Editing a helical minibinder against a ParB/Sulfiredoxin domain protein

The target was a ParB/Sulfiredoxin domain-containing protein, though the chain used here may be only part of it. The binder was a three-helix miniprotein of 66 residues. Every structure and outcome below came from prediction, and none was confirmed by experiment.

Target sequence: MAYIDIKDLVIDEEFEKLLPVLTLEESEKLENNILQYGMLDPIKIWQDPDTGEWIIIDGHNRYNILKKHNIDWHYWQDYKIMAELETREDVKQWMLEQQLGRRNLSDAEKYEIVQKFKSVFQKKAKENQSLGGKGLANLPKVDTRKEMAKAIGVSEGTYRKLDTVMQSGNEELKQQLREKKVSTDKAYQEIKNPKKEESVTPEQKIIEFDNRMNDIDKEISSLRTERETLMRRRSSLFESLDIPCELKYGFVEKDKIGLSRDCIFYVEIDGHKQVFVTASVYSDESPLDSWSFIMSRVPERYKNDFIMLWKKAHYEEVEEFNRRLDELNKRQKASEEDGKDFYKQCYKTLAKSVHPDEGGNIEAMQYLNQLKVMWGI

Starting binder: SEEMRREIIDVLLFVIHFLVEFFGLSKRGYRIILELLREWEKMVEGNEELSRRVRRAIRRVERKLR

The two are predicted to dock like this:
């Protein structure tokens, strides 16, 4: 059998849509396990008889991890050819059975799986119709629902109730059903008989909302107290370290690389970076970026150092911005004079805003004077 | 160019944030900054991310003036 290169594998759009989605936590655990232990379960592949393409039918997350890390696979250890699957429908049936075989699935979760594979059940219903009857136009409607109910192990009546609840707009009830917090029968009755809501007056709803908000406020207060306790304990631990840990900073690119970067502030403990602040020093989009919040993340031991390094990091970022802007101008052949005029106009306005004669801050004016020198204006 | 001015505004929003949150300004200083930000709001029209950042800076300065 010829070796199949990982680069020659194809991701089929139909099969991809049938896959369960991993959470971020699940994805990170899988990645770490592969990097540490290698691949214990081979990726399953199938050759489409119509196109000759080698299609991944199981292990898409593992495949993506191998590509991300540029890891070559071992042809007899890292993949398995599923030669017993002859058609696309055989593949879909196999995928369905793999997903339904997972432990601890609720009936609502099983419903969602079989709904994704509806075409498989529609085809089964057509085949039964052909074996048992005459022309399609004169037969009873294909009973796809009966086959789907059978596949998840519930009666057709229970499946109809599941269908009603899961097709409703009541997302809270759907989630309770997924989590097995409510029975299928009870959830169905709440959809069909909303009189429970009609018996609650607006005044009663107001009281219920107020009570829930008060409970939330208590939990927030408790969590804030816990956070403050942890901050103090962390600060005490930093004071007790035998090895001096100096506060450091560094720069990271934003998701979209451009003229500006984000800054991290950290210490190294046993060769690992312990990051206190990972937000841009100039981000204005989140309450987490307020000065008060930023300072609360920094241990008491480092607060004075942090203020000094924050200033240094800003000056360093302005220098890098200017360097990147110069490179951009060269590539785009943009007028350098136009850019300098705009800088000058902006600086003049900023300087006016902090000028001591207008009741401004002397330190702010000194800050802007340094920026003027760095900008060359 | 218009693209270069937008990149300059990008970094100058950081400078304004630093002035407002770290140093603080007089009420006249805030009004001067507010006028500049309103001019930038027109200049960055069409860039959703930058427009959001400029409008957020405007709201921040407006709160300081209350």
């Amino acid at each position: 059998m010829a070796y199949i290169d990982i680069k020659d594998l194809v991701i089929d759009e139909e099969f991809e849509k049938l896959l369960p989605v991993l959470t971020l936590e699940e994805s990170e655990k899988l990645e770490n396990n592969i990097l540490q232990y290698g691949m214990l379960d081979p990726i399953k592949i199938w050759q489409d008889p119509d196109t000759g393409e080698w299609i991944i039918i199981d292990g898409h997350n593992r495949y993506n991890i191998l590509k991300k890390h540029n890891i070559d696979w071992h042809y007899w250890q890292d993949y398995k050819i599923m030669a017993e699957l002859e058609t696309r429908e055989d593949v879909k049936q196999w995928m369905l059975e793999q997903q339904l075989g997972r432990r601890n699935l609720s009936d609502a979760e099983k419903y969602e799986i079989v709904q994704k594979f509806k075409s498989v059940f529609q085809k089964k219903a057509k085949e039964n119709q052909s074996l048992g009857g005459k022309g399609l136009a004169n037969l009873p409607k294909v009973d796809t629902r009966k086959e789907m109910a059978k596949a998840i192990g519930v009666s057709e009546g229970t499946y109809r109730k599941l269908d009603t609840v899961m097709q409703s707009g009541n997302e809270e009830l759907k989630q309770q059903l997924r989590e097995k917090k409510v029975s299928t029968d009870k959830a169905y009755q709440e959809i069909k008989n909303p009189k429970k809501e009609e018996s609650v007056t607006p005044e009663q709803k107001i009281i219920e909302f107020d009570n829930r908000m008060n409970d939330i406020d208590k939990e927030i207060s408790s969590l804030r107290t816990e956070r403050e306790t942890l901050m103090r304990r962390r600060s005490s631990l930093f004071e007790s370290l035998d090895i001096p840990c100096e506060l450091k900073y560094g720069f990271v690119e934003k998701d979209k690389i451009g003229l500006s970067r984000d800054c991290i502030f950290y210490v190294e403990i046993d060769g690992h970076k312990q990051v206190f602040v990972t937000a841009s020093v100039y981000s204005d989009e989140s309450p987490l970026d307020s000065w008060s919040f930023i300072m609360s993340r920094v241990p008491e031991r480092y607060k004075n150092d942090f203020i000094m390094l924050w200033k240094k990091a800003h000056y360093e970022e302005v220098e890098e911005f200017n360097r990147r802007l110069d490179e951009l101008n060269k590539r785009q052949k943009a007028s350098e004079e136009d850019g300098k005029d705009f800088y000058k106009q902006c600086y003049k306005t900023l300087a006016k805003s902090v000028h001591p004669d207008e009741g401004g801050n002397i330190e702010a004016m000194q800050y802007l004077n340094q920026l003027k020198v760095m900008w060359g204006i | 160019s218009e693209e270069m001015r937008r990149e300059i505004i990008d970094v100058l929003l950081f400078v304004i944030h630093f002035l407002v949150e770290f140093f603080g300004l007089s009420k006249r200083g805030y009004r001067i900054i507010l006028e500049l930000l309103r001019e930038w709001e027109k200049m960055v029209e069409g860039n959703e991310e930058l427009s959001r950042r400029v409008r957020r800076a405007i709201r921040r300065v407006e709160r300081k003036l209350r």

The site lay toward the target's C-terminal end, where helices rich in aromatic and aliphatic side chains were bordered by loops carrying acidic residues such as Asp284 and Glu358. The binder's first helix ran along this surface, from the target's Leu325 and Phe342 at one end to Trp291 and Tyr367 at the other. Its second helix lay beside the target's Thr349 and Ser353, and its third approached the Asp284 loop. A script chose the edits, applying each set to the best design so far.

Round 1. Probably, Arg5 to Asn and Phe18 to Trp, both in the binder's first helix, left predicted binding about as tight as before. Asn5 still lay against the target's Phe342 but lacked the arginine's salt bridge to Asp338. Trp18 kept the phenylalanine's contacts with the target's Trp310 and Tyr367, and its larger ring also reached Val281 and His314. A gain may have offset a loss, or neither edit may have mattered much. The starting design stayed in place.

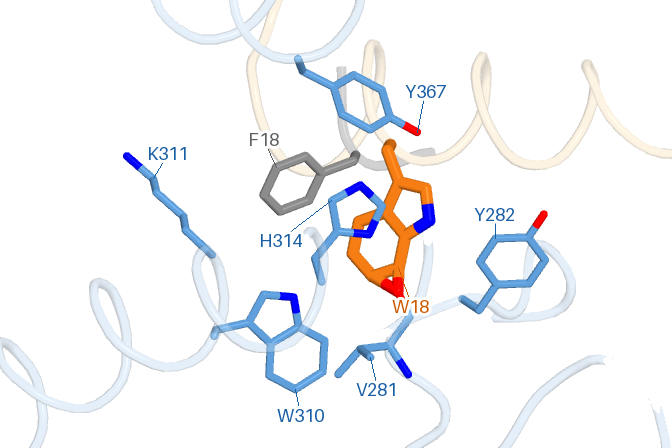
Binder Phe18 to Trp near the target's Trp310, His314 and Tyr367, with the old side chain in gray, the new one in orange and target residues in blue. These views use one predicted model apiece and draw its polar contacts as dashes; only those that persist from model to model count as bonds in the text.

Round 2. For Phe23 to Val with Arg60 to Lys, predicted binding was probably lower. Phe23, at the end of the binder's first helix, had rested against the target's Asn361, Glu363, Ala364 and Tyr367, whereas the short valine only grazed Asn361. In the third helix, Arg60 had brushed the target's Asp284, and Lys60 found no lasting partner. Losing the ring's broad contact seemed the likelier cost, but the edits were not separated. Neither was kept.

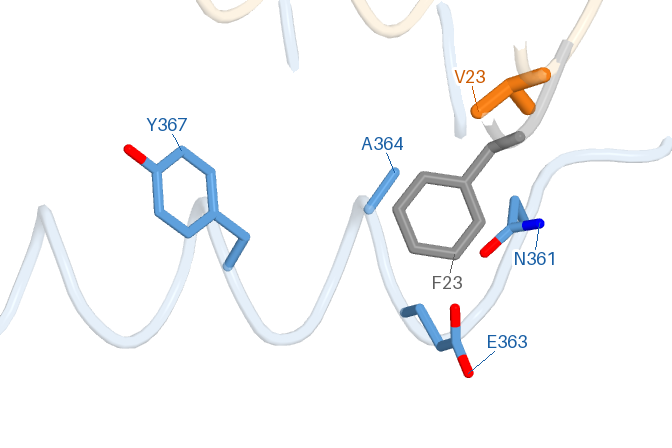
Binder Phe23 to Val beside the target's Asn361, Glu363, Ala364 and Tyr367.

Round 3. The variant with Val15 to Asn and Leu19 to Tyr showed poorer predicted binding. On the binder's first helix, Val15 had met the target's Tyr367, Leu371 and Trp375, while Leu19 sat among Val354, Tyr367 and Leu368. The variant could not be placed reliably, so its contacts were unknown. A polar amide and a bulky phenol might each fit badly in such close, greasy surroundings. Both edits were dropped.

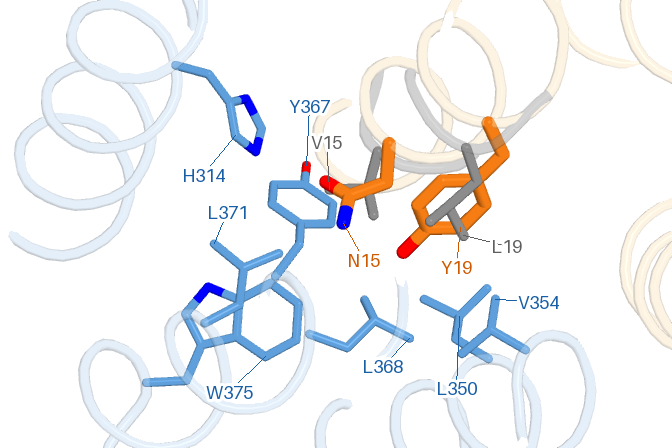
Binder Val15 to Asn and Leu19 to Tyr, laid onto the earlier design's pose near the target's Val354, Tyr367, Leu368, Leu371 and Trp375.

Round 4. Compared with the best design so far, the binder carrying Glu7 to Tyr and Phe14 to Pro showed a gain in predicted affinity. In the first helix, Glu7 had touched only the target's Leu259. Tyr7 lay against Arg324, Leu325 and Leu328 and hydrogen-bonded to the backbone of Phe321, using both its ring and its ability to make a polar contact. Pro14 gave up the target's Val281 and His314, kept Tyr282 and added Ser283 and Asp284. Nearby, the backbone of the binder's Val11 gained a hydrogen bond to the target's Tyr282. Proline usually strains a helix, but its compact ring may have let this loop sit closer. The edits shared the credit, and both were carried forward.

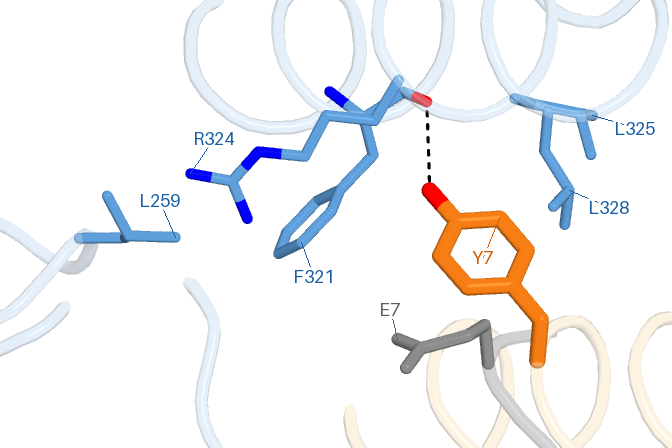
Binder Glu7 to Tyr among the target's Leu259, Phe321, Arg324, Leu325 and Leu328.

Round 5. With Leu19 to Arg on the binder, predicted affinity decreased sharply. The leucine had nestled against the target's Val354, Tyr367 and Leu368, and the arginine variant had no dependable bound arrangement. Burying a long, charged side chain there would be costly. Together with round 3, this suggested a hydrophobic pocket sized for leucine, and Leu19 stayed.

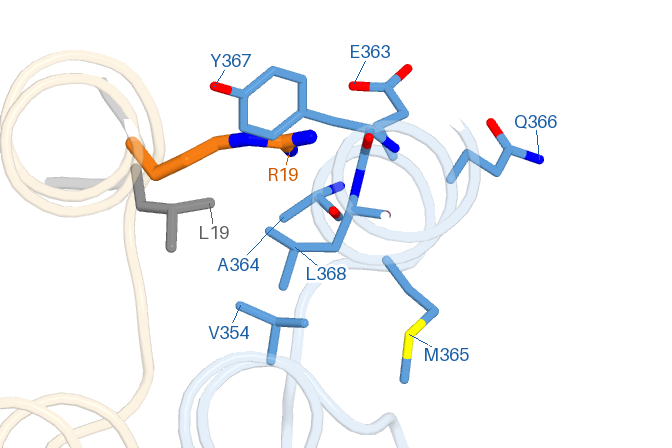
Binder Leu19 to Arg, laid onto the earlier design's pose near the target's Val354, Tyr367 and Leu368.

Round 6. After Gly29 to Ala and Arg60 to Ala, the binder was predicted to hold the target far more loosely. Gly29, in the second helix, had only skimmed the target's Ser353, and alanine's methyl group now pressed against it. Arg60 had by this stage formed a hydrogen bond to the backbone of the target's Asp284, which Ala60 could not make. The binder's Glu3 and Met4 lost contacts too. Crowding at one position or the missing bond at the other could have been responsible, and both edits were discarded.

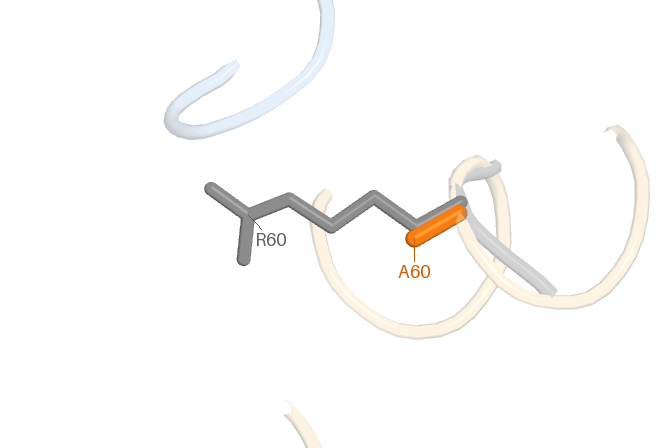
Binder Arg60 to Ala, with the old binder laid onto the new pose and no target residue close enough to draw.

Round 7. Arg28 to Gln probably left the binder's modelled grip about as tight as it had been. At the start of the second helix, Arg28 had formed a salt bridge with the target's Glu358. Glutamine stayed in contact without the charge pairing. Salt bridges at an interface's edge often add little because water competes for both partners, which may have applied here. The edit was not adopted.

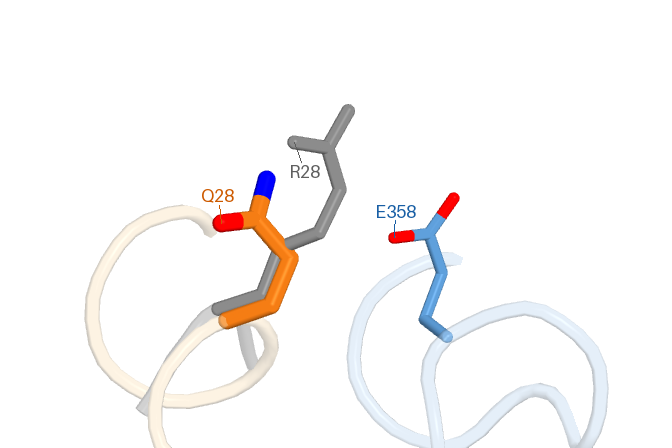
Binder Arg28 to Gln next to the target's Glu358.

Round 8. For Met4 to Ile with Glu49 to Lys, predicted binding was higher. Near the start of the binder's first helix, Met4 had touched the target's Leu325, Leu328 and Asn329. The stiffer, branched isoleucine kept the latter two and traded Leu325 for Gln332. Neither residue at position 49, in the third helix, made a persistent contact. However, Glu49 had been close to the target's Glu285 in the starting design, so lysine may have suited that acidic neighborhood better. The contacts did not settle which edit helped, and both joined the best design so far.

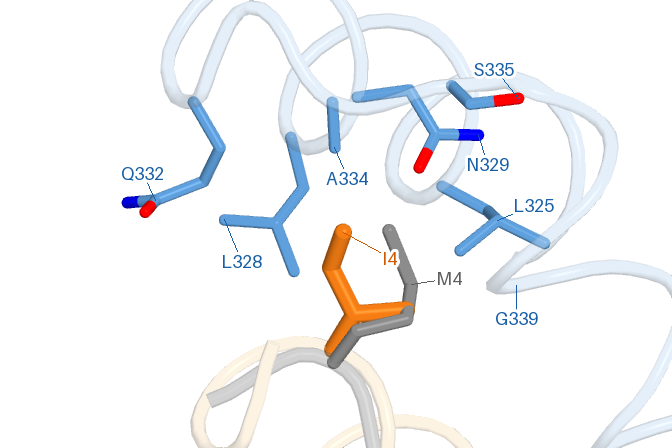
Binder Met4 to Ile near the target's Leu325, Leu328, Asn329 and Gln332.

Round 9. The variant with Tyr7 to Glu and Pro14 to Glu showed much poorer predicted binding. Neither glutamate held on to the target, and the binder shifted position. Gone were the tyrosine's contacts around the target's Leu325 and Leu328, its hydrogen bond to Phe321, and the proline's fit against Tyr282, Ser283 and Asp284. A negative charge would be a poor match both for the leucines and for the acidic loop, though the two effects could not be untangled. Tyr7 and Pro14 were retained.

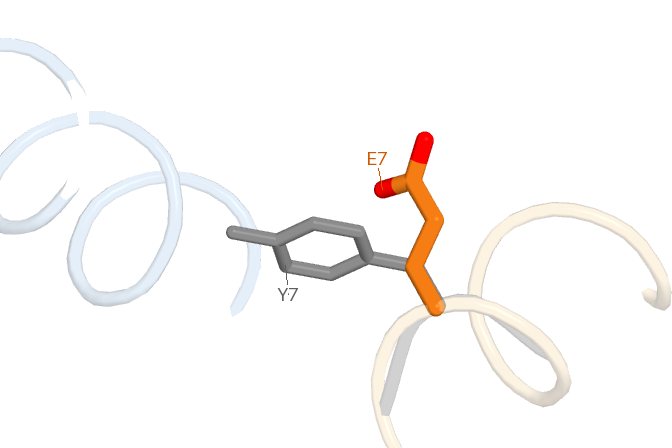
Binder Tyr7 to Glu, with the old binder laid onto the new pose and no target residue near enough to draw.

Round 10. In comparison to the best design so far, the binder carrying Leu36 to Tyr showed a gain in predicted affinity. From the second helix, Leu36 had reached the target's Thr349. Tyrosine kept that contact and extended to Cys346, which the binder's Trp40 stopped touching. The broad ring may have covered this stretch of target helix more effectively, even though a few contacts elsewhere lapsed. As the sole edit, Tyr36 earned the credit and was carried forward.

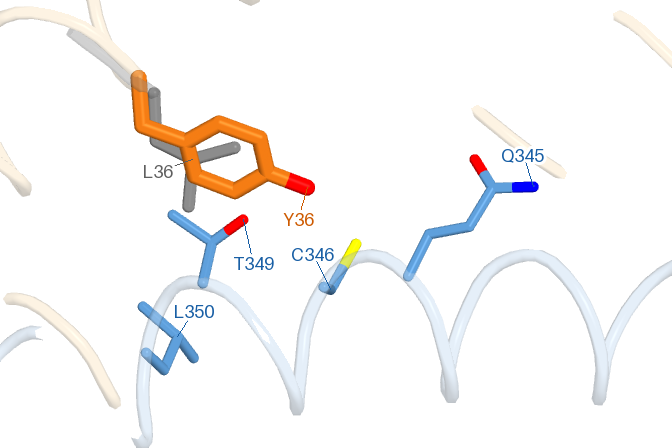
Binder Leu36 to Tyr alongside the target's Gln345, Cys346, Thr349 and Leu350.

Round 11. With Phe22 to Leu on the binder, predicted affinity fell steeply. Phe22, late in the first helix, had leaned on the target's Trp291, and the leucine variant could not be positioned with any certainty. Leucine is also hydrophobic, so the loss suggested a need for the reach or flat face of an aromatic ring. Phe22 stayed.

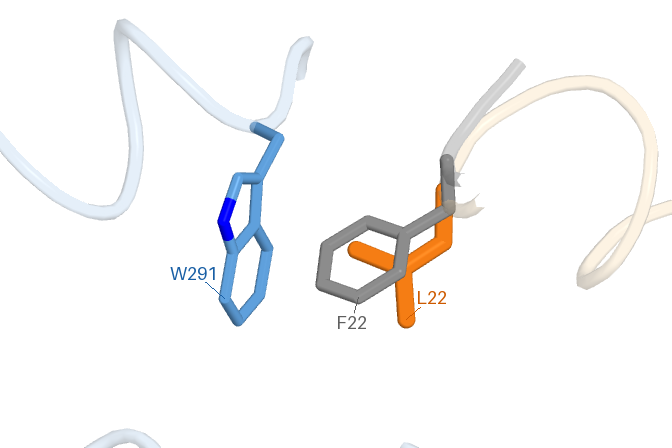
Binder Phe22 to Leu beside the target's Trp291.

Round 12. After Gly29 to Ala on its own, the binder was predicted to hold the target much more loosely. Alanine again pressed on the target's Ser353. Contacts appeared around the binder's residues 17 to 19, but Glu3 and Ile4 lost the target's Leu328, and Tyr7 lost its bond to Phe321. A methyl group at this close approach may have tilted the whole binder. The edit could have sufficed to explain round 6, leaving the worth of Arg60 unresolved. Glycine was kept.

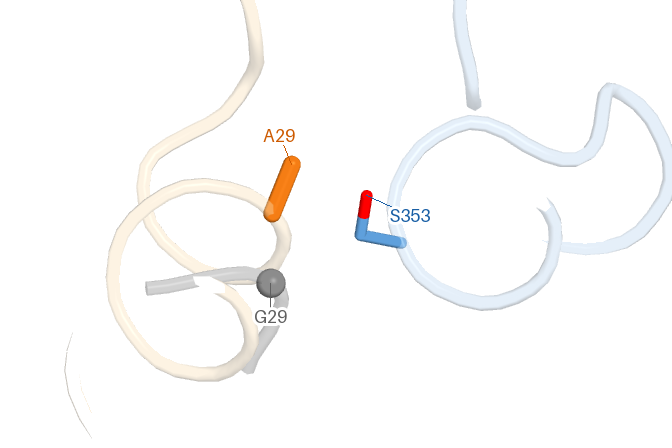
Binder Gly29 to Ala facing the target's Ser353.

Round 13. Phe23 to Trp was predicted to leave the binder gripping far less tightly. Tryptophan still met the target's Glu363, Ala364 and Tyr367 and added a hydrogen bond to Glu363. It touched Asn361 too, but the backbone hydrogen bond to that residue disappeared. These changes did not readily explain so large a drop. Since the smaller valine had also appeared in a probably weaker variant, the spot might demand phenylalanine's particular shape. The edit was rejected.

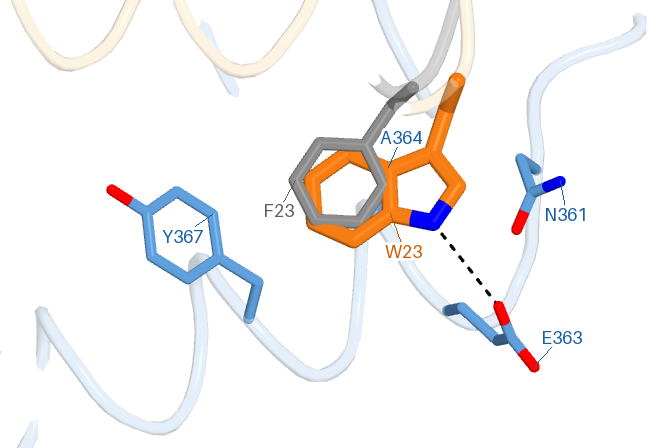
Binder Phe23 to Trp against the target's Asn361, Glu363, Ala364 and Tyr367.

Round 14. For Arg5 to Val with Gly24 to Tyr, predicted binding was far lower. Val5 preserved the contact with the target's Phe342. In the loop after the binder's first helix, Gly24 had grazed the target's Asn361, and Tyr24 made a backbone hydrogen bond to it. Meanwhile the binder's Glu3 and Ile4 came away from the target's Leu328. Glycine permits turns that tyrosine resists, and valine is a weak helix former, so either edit might have distorted the binder. Neither was kept.

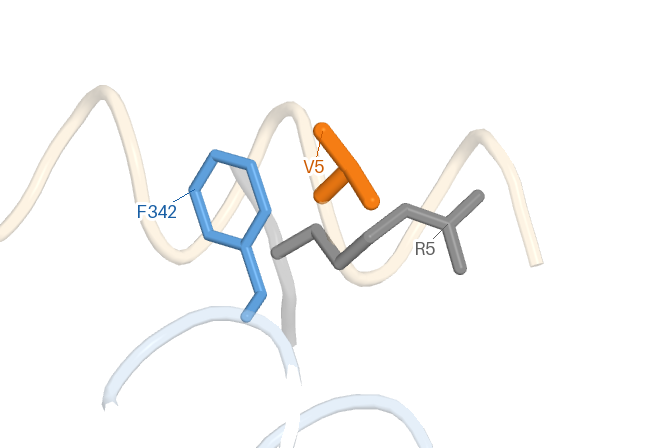
Binder Arg5 to Val next to the target's Phe342.

Round 15. The variant with Arg5 to Glu and His17 to Tyr, both in the first helix, showed far poorer predicted binding. Glu5 still touched the target's Phe342. Tyr17 kept the histidine's contact with the target's Asp284 and added a hydrogen bond to the backbone of Leu288, but the binder's Glu3 and Ile4 again lost the target's Leu328. Glutamate may have been repelled by the target's Asp338, or the larger ring may have nudged the helix aside. Both edits were set aside.

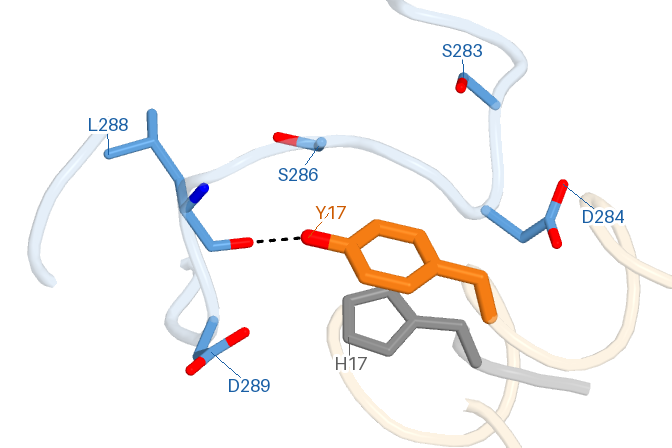
Binder His17 to Tyr near the target's Ser283, Asp284, Ser286 and Leu288.

The best design overall came from round 10, carrying Met4 to Ile, Glu7 to Tyr, Phe14 to Pro, Leu36 to Tyr and Glu49 to Lys. It was predicted to bind far better than the starting design, with a confidently modelled interface.

Final binder: SEEIRRYIIDVLLPVIHFLVEFFGLSKRGYRIILEYLREWEKMVEGNEKLSRRVRRAIRRVERKLR

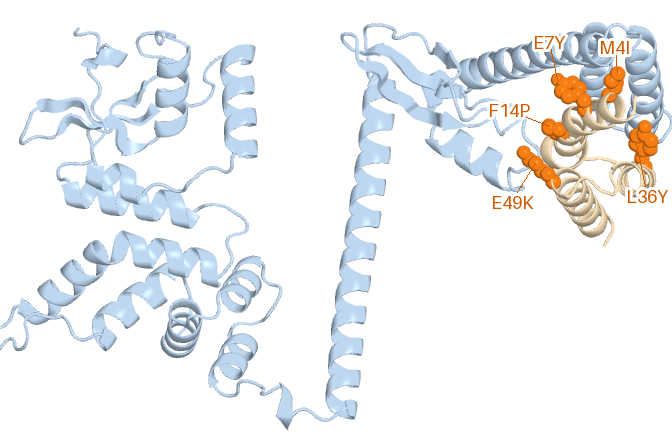
The final complex, with the target in pale blue, the binder in pale orange and side chains that differ from the start as orange spheres.

For this target, the predictions favored a largely hydrophobic first helix that stayed seated at both ends. Its Ile8, Leu12, Val15, Ile16 and Phe18 lined the site, with Tyr7 against the target's Leu325 and Leu328 and Pro14 against the Tyr282 loop, these two having been favored as a pair. Single edits pointed most clearly to leucine at binder position 19, phenylalanine at 22 and 23, glycine at 29 and tyrosine at 36. Ile4 and Lys49 helped as a pair, while the charge at 28 seemed dispensable.

The predictions argued against burying a charge at binder position 19, resizing the rings at 22 and 23, or adding even a methyl group at 29. With less certainty, because the edits came in pairs, they disfavored glutamates at 7 and 14, a polar side chain at 15 and replacing Gly24. Several variants gained a hydrogen bond and still had much weaker predicted binding, so a new contact counted for little unless the rest of the binder kept its fit.